The target was the DUF5642 domain-containing protein.

Target sequence: MTDKTLRRTCAALTAAGLLLGAAACSSDDAGSEDTTSSDGSGDTSGSAVSDDPRDMILTDSDTPAGYEWNNVADVLENGEDATADELRNIAGSTRTEPEQCGALAPRAVSILATLQDNPDTAAAVEFLPQDENDPGVINAMISTDPENTGMALPDDLAECASFTQSSDLDPDSPEVTYQTDVSDADVLGAEDVHVITVVNDSDSPSGDNPASVVVGRVDDVVFRVNASGVEEPNILLDLVDRQVDRIRGNDPDED

Starting minibinder: EKFLRRFGRDYREILIWMMVVHDYVYFIYGKLLSSKKILEIVEEYIEKDASLIELVKALRKVIR

Structure prediction before any mutation:
Amino acid sequence: MTDKTLRRTCAALTAAGLLLGAAACSSDDAGSEDTTSSDGSGDTSGSAVSDDPRDMILTDSDTPAGYEWNNVADVLENGEDATADELRNIAGSTRTEPEQCGALAPRAVSILATLQDNPDTAAAVEFLPQDENDPGVINAMISTDPENTGMALPDDLAECASFTQSSDLDPDSPEVTYQTDVSDADVLGAEDVHVITVVNDSDSPSGDNPASVVVGRVDDVVFRVNASGVEEPNILLDLVDRQVDRIRGNDPDED
Amino acid sequence: EKFLRRFGRDYREILIWMMVVHDYVYFIYGKLLSSKKILEIVEEYIEKDASLIELVKALRKVIR
Repeated sequence: MTDKTLRRTCAALTAAGLLLGAAACSSDDAGSEDTTSSDGSGDTSGSAVSDDPRDMILTDSDTPAGYEWNNVADVLENGEDATADELRNIAGSTRTEPEQCGALAPRAVSILATLQDNPDTAAAVEFLPQDENDPGVINAMISTDPENTGMALPDDLAECASFTQSSDLDPDSPEVTYQTDVSDADVLGAEDVHVITVVNDSDSPSGDNPASVVVGRVDDVVFRVNASGVEEPNILLDLVDRQVDRIRGNDPDED
Repeated sequence: EKFLRRFGRDYREILIWMMVVHDYVYFIYGKLLSSKKILEIVEEYIEKDASLIELVKALRKVIR
């Protein structure tokens, strides 16, 4: 009984994505979860680590206290083509000066567009506060394709110390000015880790809630953890440590 | 009881719209809205059978 229902649910939801209903769809027989990721006892050409970004991305067990985990890539597999075009249109409507600083914001449409264009090499999750009055949001994305430009930051982040944004979708929108602070972090097992804080210096109390980006790399896998309205920076660095562990094939709960 | 699951069967579309709205309002209008407020806006437009683009174009007036 176990395989018939789960396989039909997984197969029926392949275009719709395996969002959650078949959470027990552990797919020793799904085909696309190959032997290299689990029962691959004879795989000596690599580590025991899967090359599938969906096996590397942060899981529900990594969820910070007070948050709820959501798998974004699974949601997009059920997306209609019209939604994909709308996301690209929204992403393309943002004007940033200097232009290269757009990689710092808006990040959500860039994550979504990257997942749509790179379904086999990218994965992402979002953590939403359980308290519905909490405005915080955390999301994370990885890519196993280092040339994925949706993940790339500009080479010289100092050029983005100050940048402005507006949108062509609202011609009367004000330009919003942002200030950035960039530092490096020493994360065990990762390279090129940058911690970027982005603040709106043209507005009052809501501008006191910074947006943060931690970006880095483990071999050819690029990772990014973003937050808006989250006051505790250690949450992001703890998630980065866990994300790096998972990319490296380690269980972060054992440390 | 998880927040999104209490709002319906297709919470997945709601998640995508909330991600876009939250980020757009923060970075284009410099405002930080709660998940409750964003969800109220998103649910209204989904119930109207609006498109995501239609919602995004309306955001400046809706978030007042």

All structures and binding effects described here were computed, not measured.

## Step 1

The binder with Arg6 to Glu, Phe27 to Tyr and Leu32 to Pro was predicted to engage the target less strongly than the starting design. Glu6 lost the salt bridge to target Glu132, plausibly through charge repulsion, and Pro32 no longer reached target Asn209 or Gly229. Tyr27 stayed against target Tyr178, but the binder shifted. The edits were dropped.

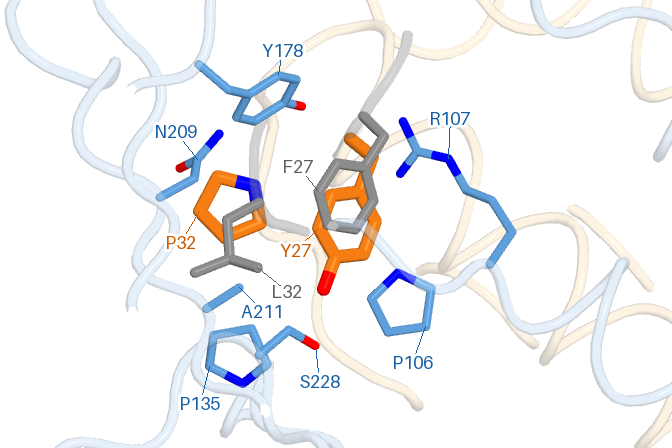
Phe27 to Tyr and Leu32 to Pro, with old side chains gray, new ones orange, and target residues including Pro135, Tyr178 and Asn209 blue. In every panel, a dashed line is a polar contact in that particular model; a bond that most other predictions lack is treated as absent in the text.

## Step 2

When Phe3 to Leu and Arg12 to Glu were applied, predicted binding stayed about flat. Leu3 kept the backbone hydrogen bond to target Glu68, and Glu12 still lay against target Val75 despite the charge reversal. Neither contact seemed to need the original side chain, and the starting design remained in place.

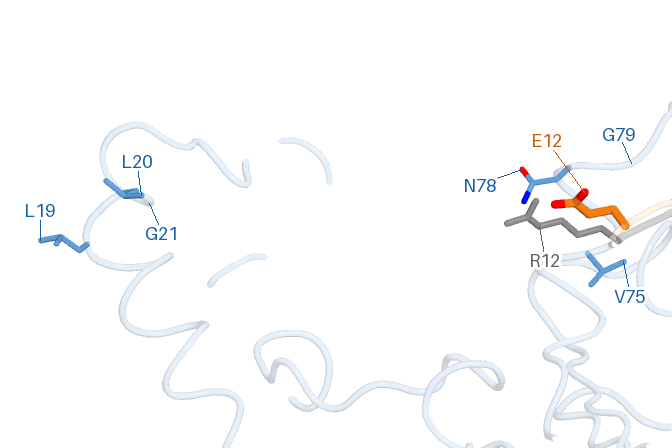
Arg12 to Glu, with target Val75, Asn78 and Gly79.

## Step 3

Introducing Ile28 to Asn and Ser34 to Gln weakened modelled binding. Asn28 traded packing against target Ser166 and Ser167 for a hydrogen bond to target Arg107, while Gln34 bonded to the backbone of target Asn133. The binder moved and lost contact with target Asn70 and Leu112, which may have outweighed the new bonds. Neither edit was kept.

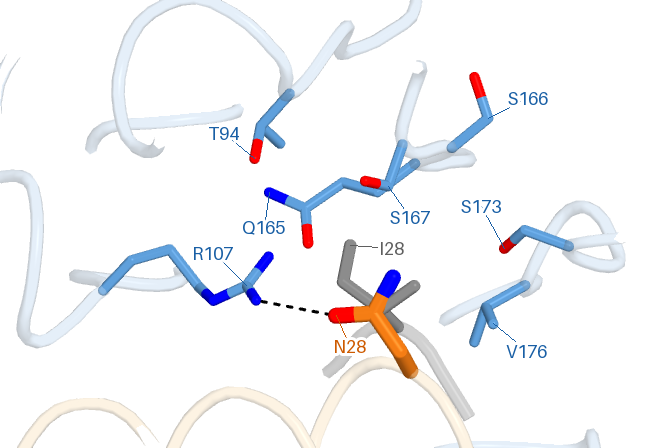
Ile28 to Asn, with target Arg107, Ser166 and Ser167.

## Step 4

Leu4 to Lys, Phe7 to Tyr, Val20 to Phe and Tyr26 to Trp yielded a binder expected to grip far less firmly than the starting design. Lys4 gave up a hydrophobic contact with target Leu128, and Trp26 lost the tyrosine's hydrogen bond to the backbone of target Ala211. Phe20 reached target Leu87 and Ile90, but the binder shifted, perhaps to accommodate the larger rings. The set was discarded.

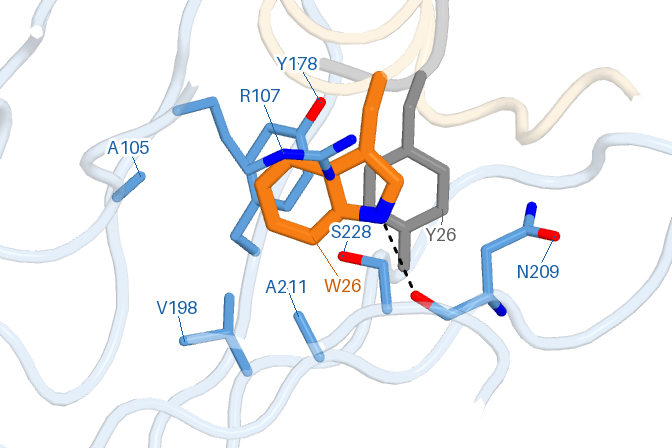
Tyr26 to Trp, with target Val198, Asn209 and Ala211.

## Step 5

Compared with the starting design, the binder carrying Gly30 to Asn and Ser35 to Ile showed a gain in predicted affinity. In the loop after the binder's second helix, Asn30 hydrogen-bonded to target Asn200 and Ser204, replacing glycine's backbone bond to target Ser206. Ile35 added nonpolar packing against target Pro129 and a backbone bond with target Asp134. Either could explain the gain, and both were carried forward.

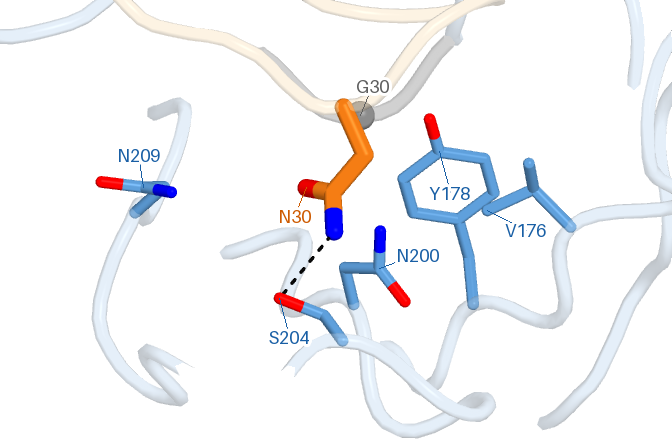
Gly30 to Asn, with target Asn200 and Ser204.

## Step 6

The Phe27 to Tyr and Ile28 to Gln variant was computed to engage the target about as strongly as the best design so far. Tyr27 held on to target Ala105, Arg107 and Tyr178 but lost target Pro106 and Ala211. Gln28 bonded to the backbone of target Pro174, which isoleucine had only grazed. These changes may have cancelled out, and the variant was not adopted.

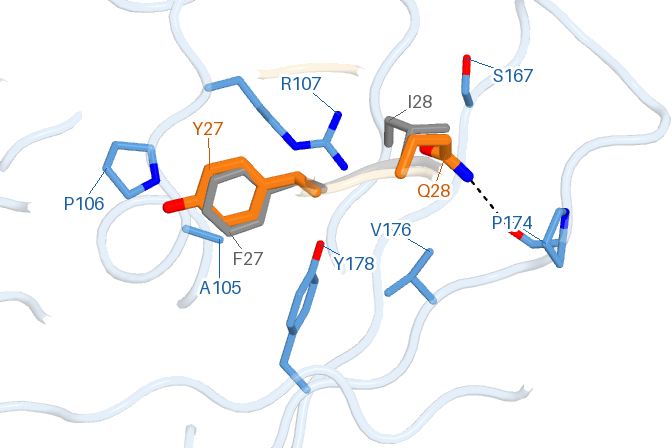
Phe27 to Tyr and Ile28 to Gln, with target Arg107, Pro174 and Tyr178.

## Step 7

With Glu13 to Asn, Met19 to Arg, Val20 to Ala and Phe27 to Tyr applied, predicted binding fell sharply. The variant could not be placed reliably on the target and was dropped. Val20 had rested against target Ile90 and Val109, so shortening it may have removed useful hydrophobic contact, though no edit was isolated.

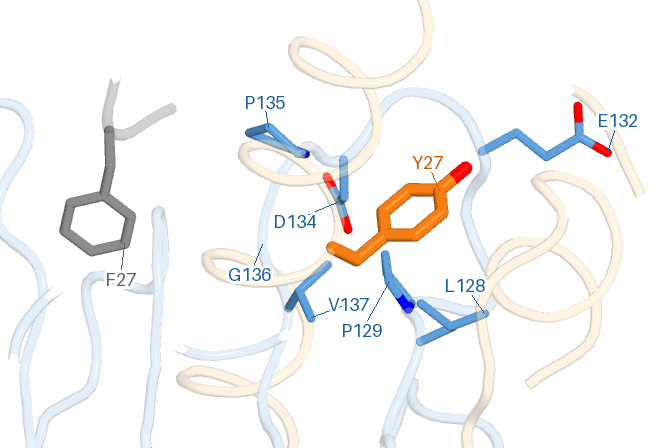
Phe27 to Tyr, overlaid on the earlier design's pose, with target Leu128, Pro135 and Val137.

## Step 8

Introducing Arg6 to Ile, Glu13 to His, Asp23 to Asn and Phe27 to Val greatly weakened modelled binding. No dependable complex emerged, and the edits were set aside. Arg6 had paired with target Glu132, Asp23 had bonded to the backbone of target Arg107 and Ala108, and Phe27 had sat among target Ala105, Pro106 and Tyr178. Removing those charges and the ring together probably cost too much.

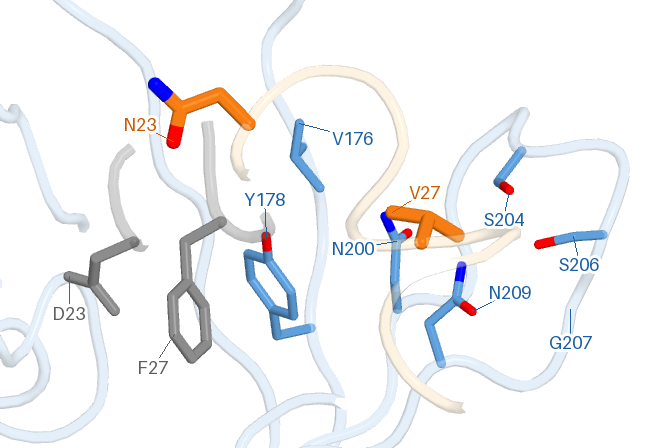
Phe27 to Val and Asp23 to Asn, overlaid on the earlier design's pose, with target Tyr178 and Asn200.

## Step 9

Glu1 to Ser, Arg12 to Gly, Met19 to Arg and Ile28 to Gln yielded a binder predicted to grip more firmly than the best design so far. Met19 had lain against target Glu126 without answering its charge. Arg19 formed a salt bridge there and packed against target Val137, while leaving target Val72 and Leu112. The other new residues only brushed the target, making Arg19 a likely but unproven contributor. Its presence in step 7 showed how much accompanying edits could matter. All four edits were carried forward.

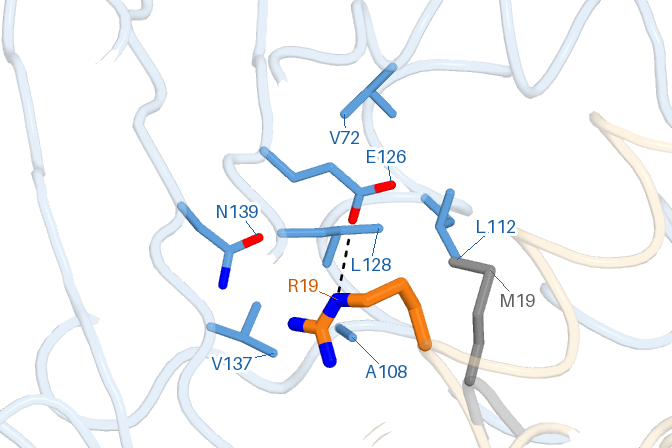
Met19 to Arg, with target Ala108, Glu126 and Val137.

## Step 10

Against the best design so far, the binder carrying Asp10 to Thr, Glu13 to Ser, Ser34 to Gln and Leu52 to Tyr showed a large loss of predicted affinity. Its position on the target was uncertain, and it was not kept. Serine may have been too short to retain Glu13's hydrogen bonds to target Glu80 and Thr83, and tyrosine too bulky for Leu52's place against target Ile90.

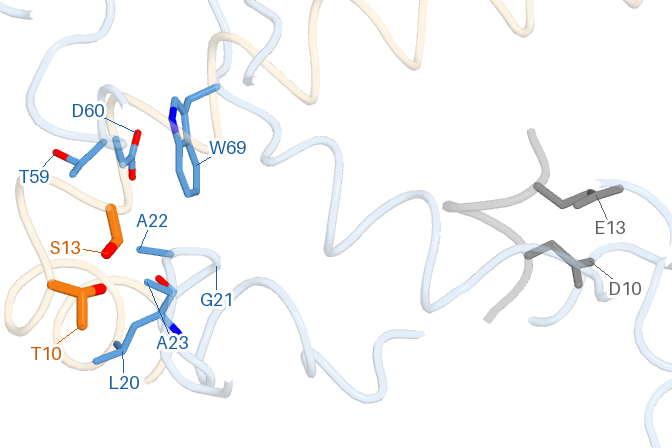
Glu13 to Ser and Asp10 to Thr, overlaid on the earlier design's pose, with target Thr59, Asp60 and Trp69.

## Step 11

The variant with Leu4 to Ile, Phe7 to Pro, Asp23 to Phe and Arg60 to Gln was predicted to engage the target far less strongly than the best design so far. It found no convincing binding position and was discarded. Phenylalanine could not reproduce Asp23's hydrogen bond to target Ala108, nor glutamine Arg60's salt bridges to target Asp170 and Asp172. Proline may also have disrupted the binder's first helix.

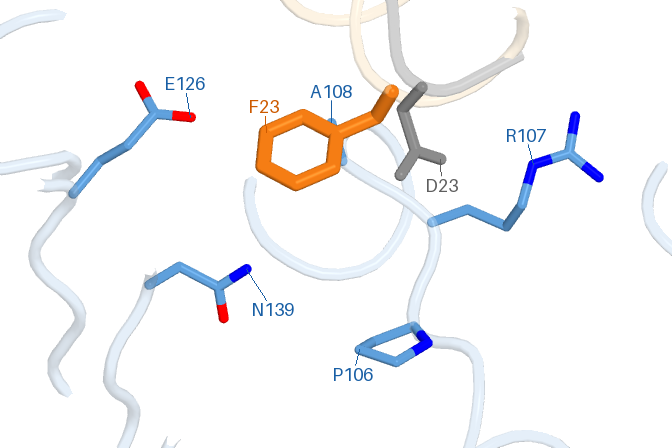
Asp23 to Phe, with target Pro106, Arg107 and Ala108.

## Step 12

When Arg19 to His, Val20 to Leu and Leu39 to Lys were applied, computed binding went down. His19 replaced the salt bridge to target Glu126 with a hydrogen bond, consistent with that acid preferring a fully charged partner. Leu20 spread onto target Ala108 and Leu112 without rescuing the variant, and Lys39 made no lasting contact. None was retained.

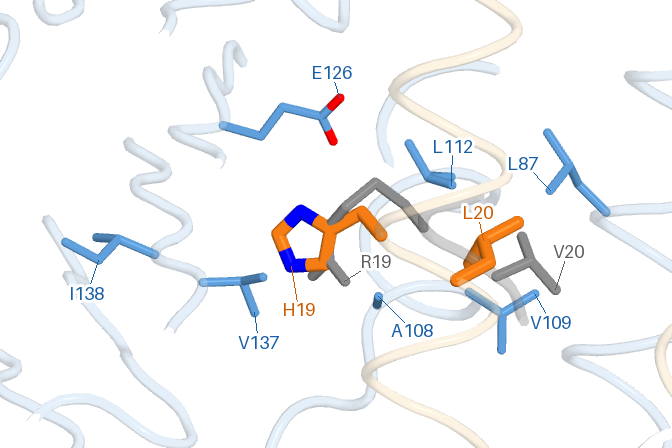
Arg19 to His and Val20 to Leu, with target Val109, Leu112 and Glu126.

## Step 13

Introducing Phe3 to Arg, Arg19 to Asn and Lys57 to Asn severely weakened predicted binding. The modelled complex was too uncertain to interpret, and the edits were dropped. Short, neutral Asn19 could not form a salt bridge with target Glu126, while the other edits replaced side chains that had covered target Leu128 and Leu169. Any of these might have contributed.

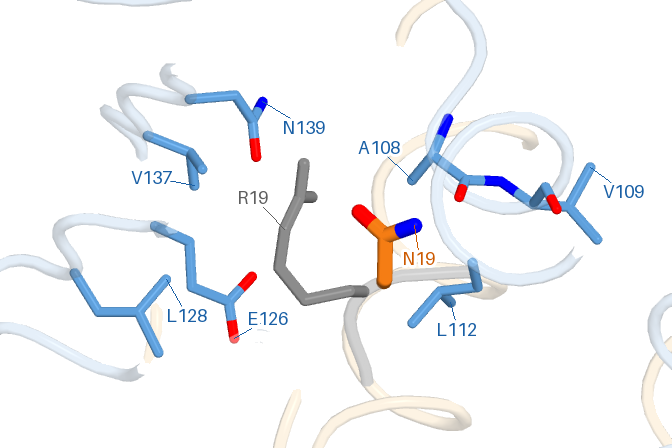
Arg19 to Asn, overlaid on the earlier design's pose, with target Glu126 and Val137.

## Step 14

Leu15 to Tyr, Tyr24 to Trp and Phe27 to Trp yielded a binder expected to grip more firmly than the best design so far. Where Leu15 had touched only target Val75, Tyr15 also reached target Asn70 and Leu128 and hydrogen-bonded to target Glu126. Trp24 lost a hydrogen bond to target Ser167 but gained packing against target Ile90. Trp27 kept target Arg107 and Tyr178 and extended to target Ala105, Val198 and Ala211. Larger rings along the second helix apparently filled these patches more completely, and all three were carried forward.

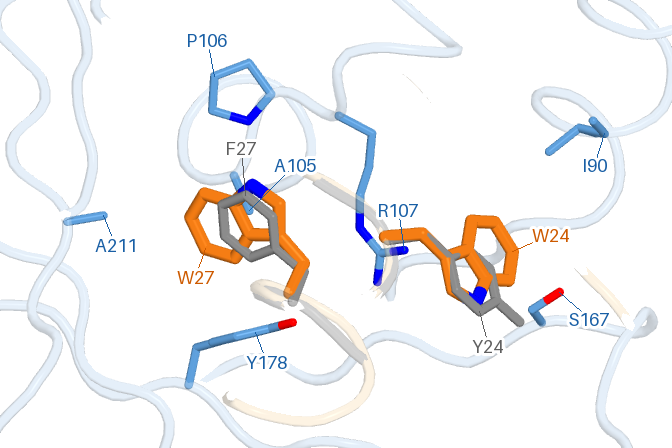
Phe27 to Trp and Tyr24 to Trp, with target Ile90, Arg107, Ser167 and Tyr178.

## Step 15

Compared with the best design so far, the binder carrying Tyr15 to Leu and Trp27 to Tyr lost predicted affinity. Leu15 retreated to target Val75, giving up the bond to target Glu126, and Tyr27 fell short of target Val198 and Ala211. Since Trp24 was unchanged, this suggested that Tyr15, Trp27 or both mattered, and both stayed.

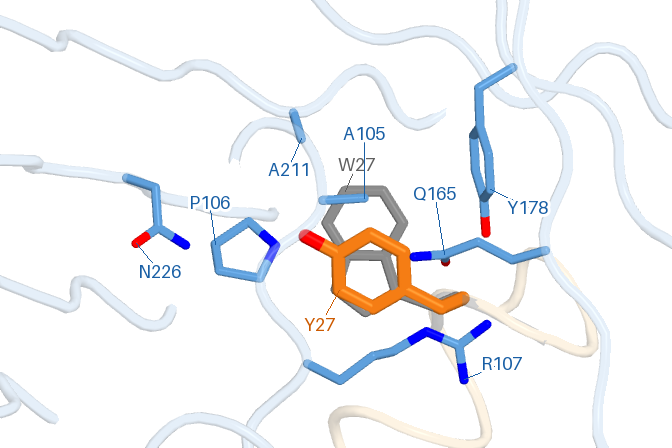
Trp27 to Tyr, with target Ala105, Tyr178 and Ala211.

## Step 16

The variant with Glu13 to Lys, Asp23 to Tyr, Trp24 to Glu and Lys36 to His was computed to engage the target less strongly than the best design so far. Lys13 and Glu24 formed salt bridges with target Glu80 and Arg107, respectively. These apparently did not repay the lost hydrogen bonds to target Glu80, Thr83 and Ala108 or the lost packing against target Ile90. His36 preserved the backbone pairing with target Glu132. The set was dropped.

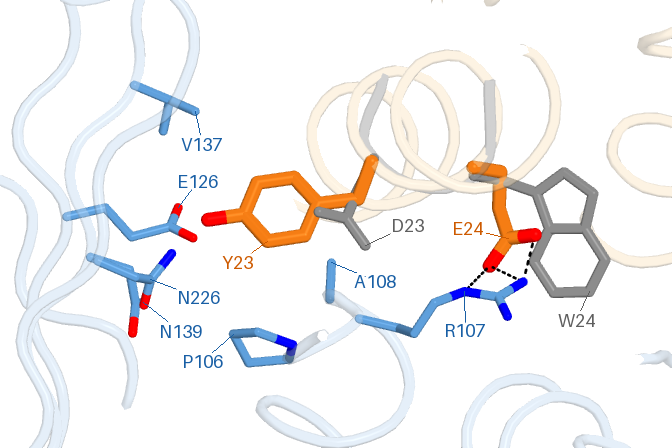
Asp23 to Tyr and Trp24 to Glu, with target Pro106, Arg107 and Ala108.

## Step 17

With Tyr15 to Leu, Tyr26 to Phe, Leu39 to Ala and Ile63 to Val applied, predicted binding dropped steeply. Phe26 kept its packing but, lacking a hydroxyl, lost the hydrogen bonds to the backbone of target Asn209 and Ala211. Leu15 again let go of target Glu126, and the binder shifted. Ala39 and Val63 made no stable target contact, so any effect of theirs was probably indirect. The edits were not kept.

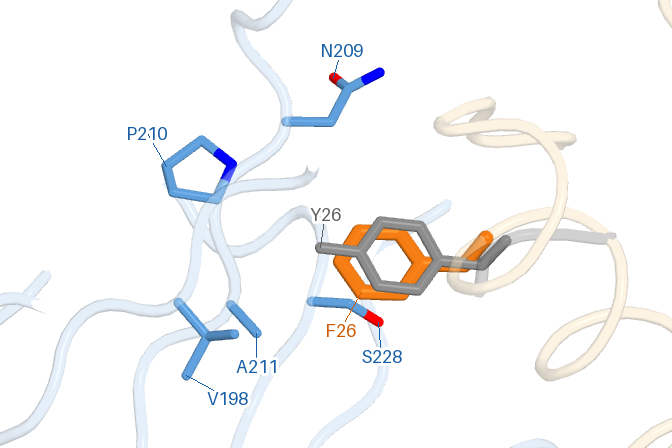
Tyr26 to Phe, with target Asn209, Ala211 and Ser228.

## Step 18

Introducing Tyr11 to Phe and Tyr15 to Leu greatly weakened modelled binding. The variant had no trustworthy placement and was discarded. Both tyrosines had lain against target Val75, and Tyr15 had bonded to target Glu126. Earlier designs had tolerated Leu15, however, so the contacts did not explain the size of the loss.

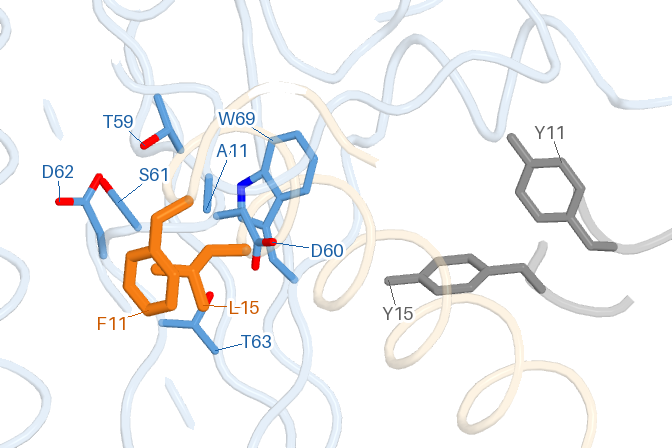
Tyr15 to Leu and Tyr11 to Phe, overlaid on the earlier design's pose, with target Asp60, Asp62 and Trp69.

## The resulting design

The best design overall came from step 14 and included the edits from steps 5 and 9. It had a confidently modelled interface and was predicted to bind far better than the start.

Final sequence: SKFLRRFGRDYGEIYIWMRVVHDWVYWQYNKLLSIKKILEIVEEYIEKDASLIELVKALRKVIR

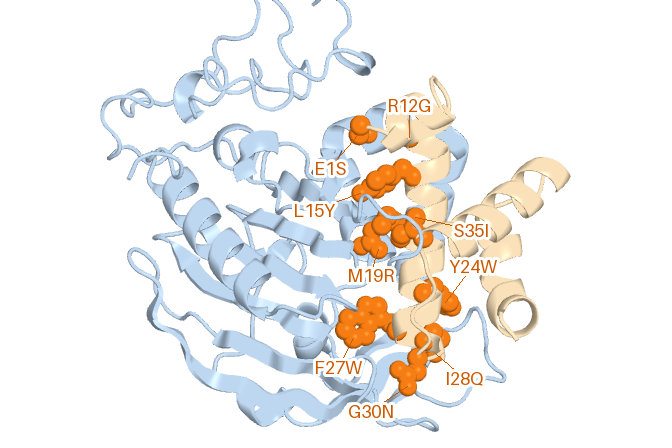
The whole final complex, with the target pale blue, the binder pale orange and side chains that differ from the start as orange spheres.

## What the predictions favored

The binder's second helix carried most of the interface. The predictions favored Tyr15 and positively charged Arg19 facing target Glu126, Trp24 against target Ile90, and Trp27 among target Arg107, Tyr178, Val198 and Ala211. They also favored side chains that hydrogen-bonded to the target's backbone: Glu13 to target Glu80, Asp23 to target Ala108, and Tyr26 to target Asn209 and Ala211. Beyond that helix, the preferred design placed polar Asn30 by target Asn200, hydrophobic Ile35 by target Pro129, and Arg6 and Arg60 opposite target Glu132 and Asp170.

The predictions disfavored variants that removed those positive charges, replaced Tyr15, Asp23 or Tyr26, or took the ring from position 27. Variants with larger or smaller residues in place of Val20 also fared worse. Every step combined edits, so these preferences remained inferences, but new contacts repeatedly failed to help when the binder shifted out of its established position.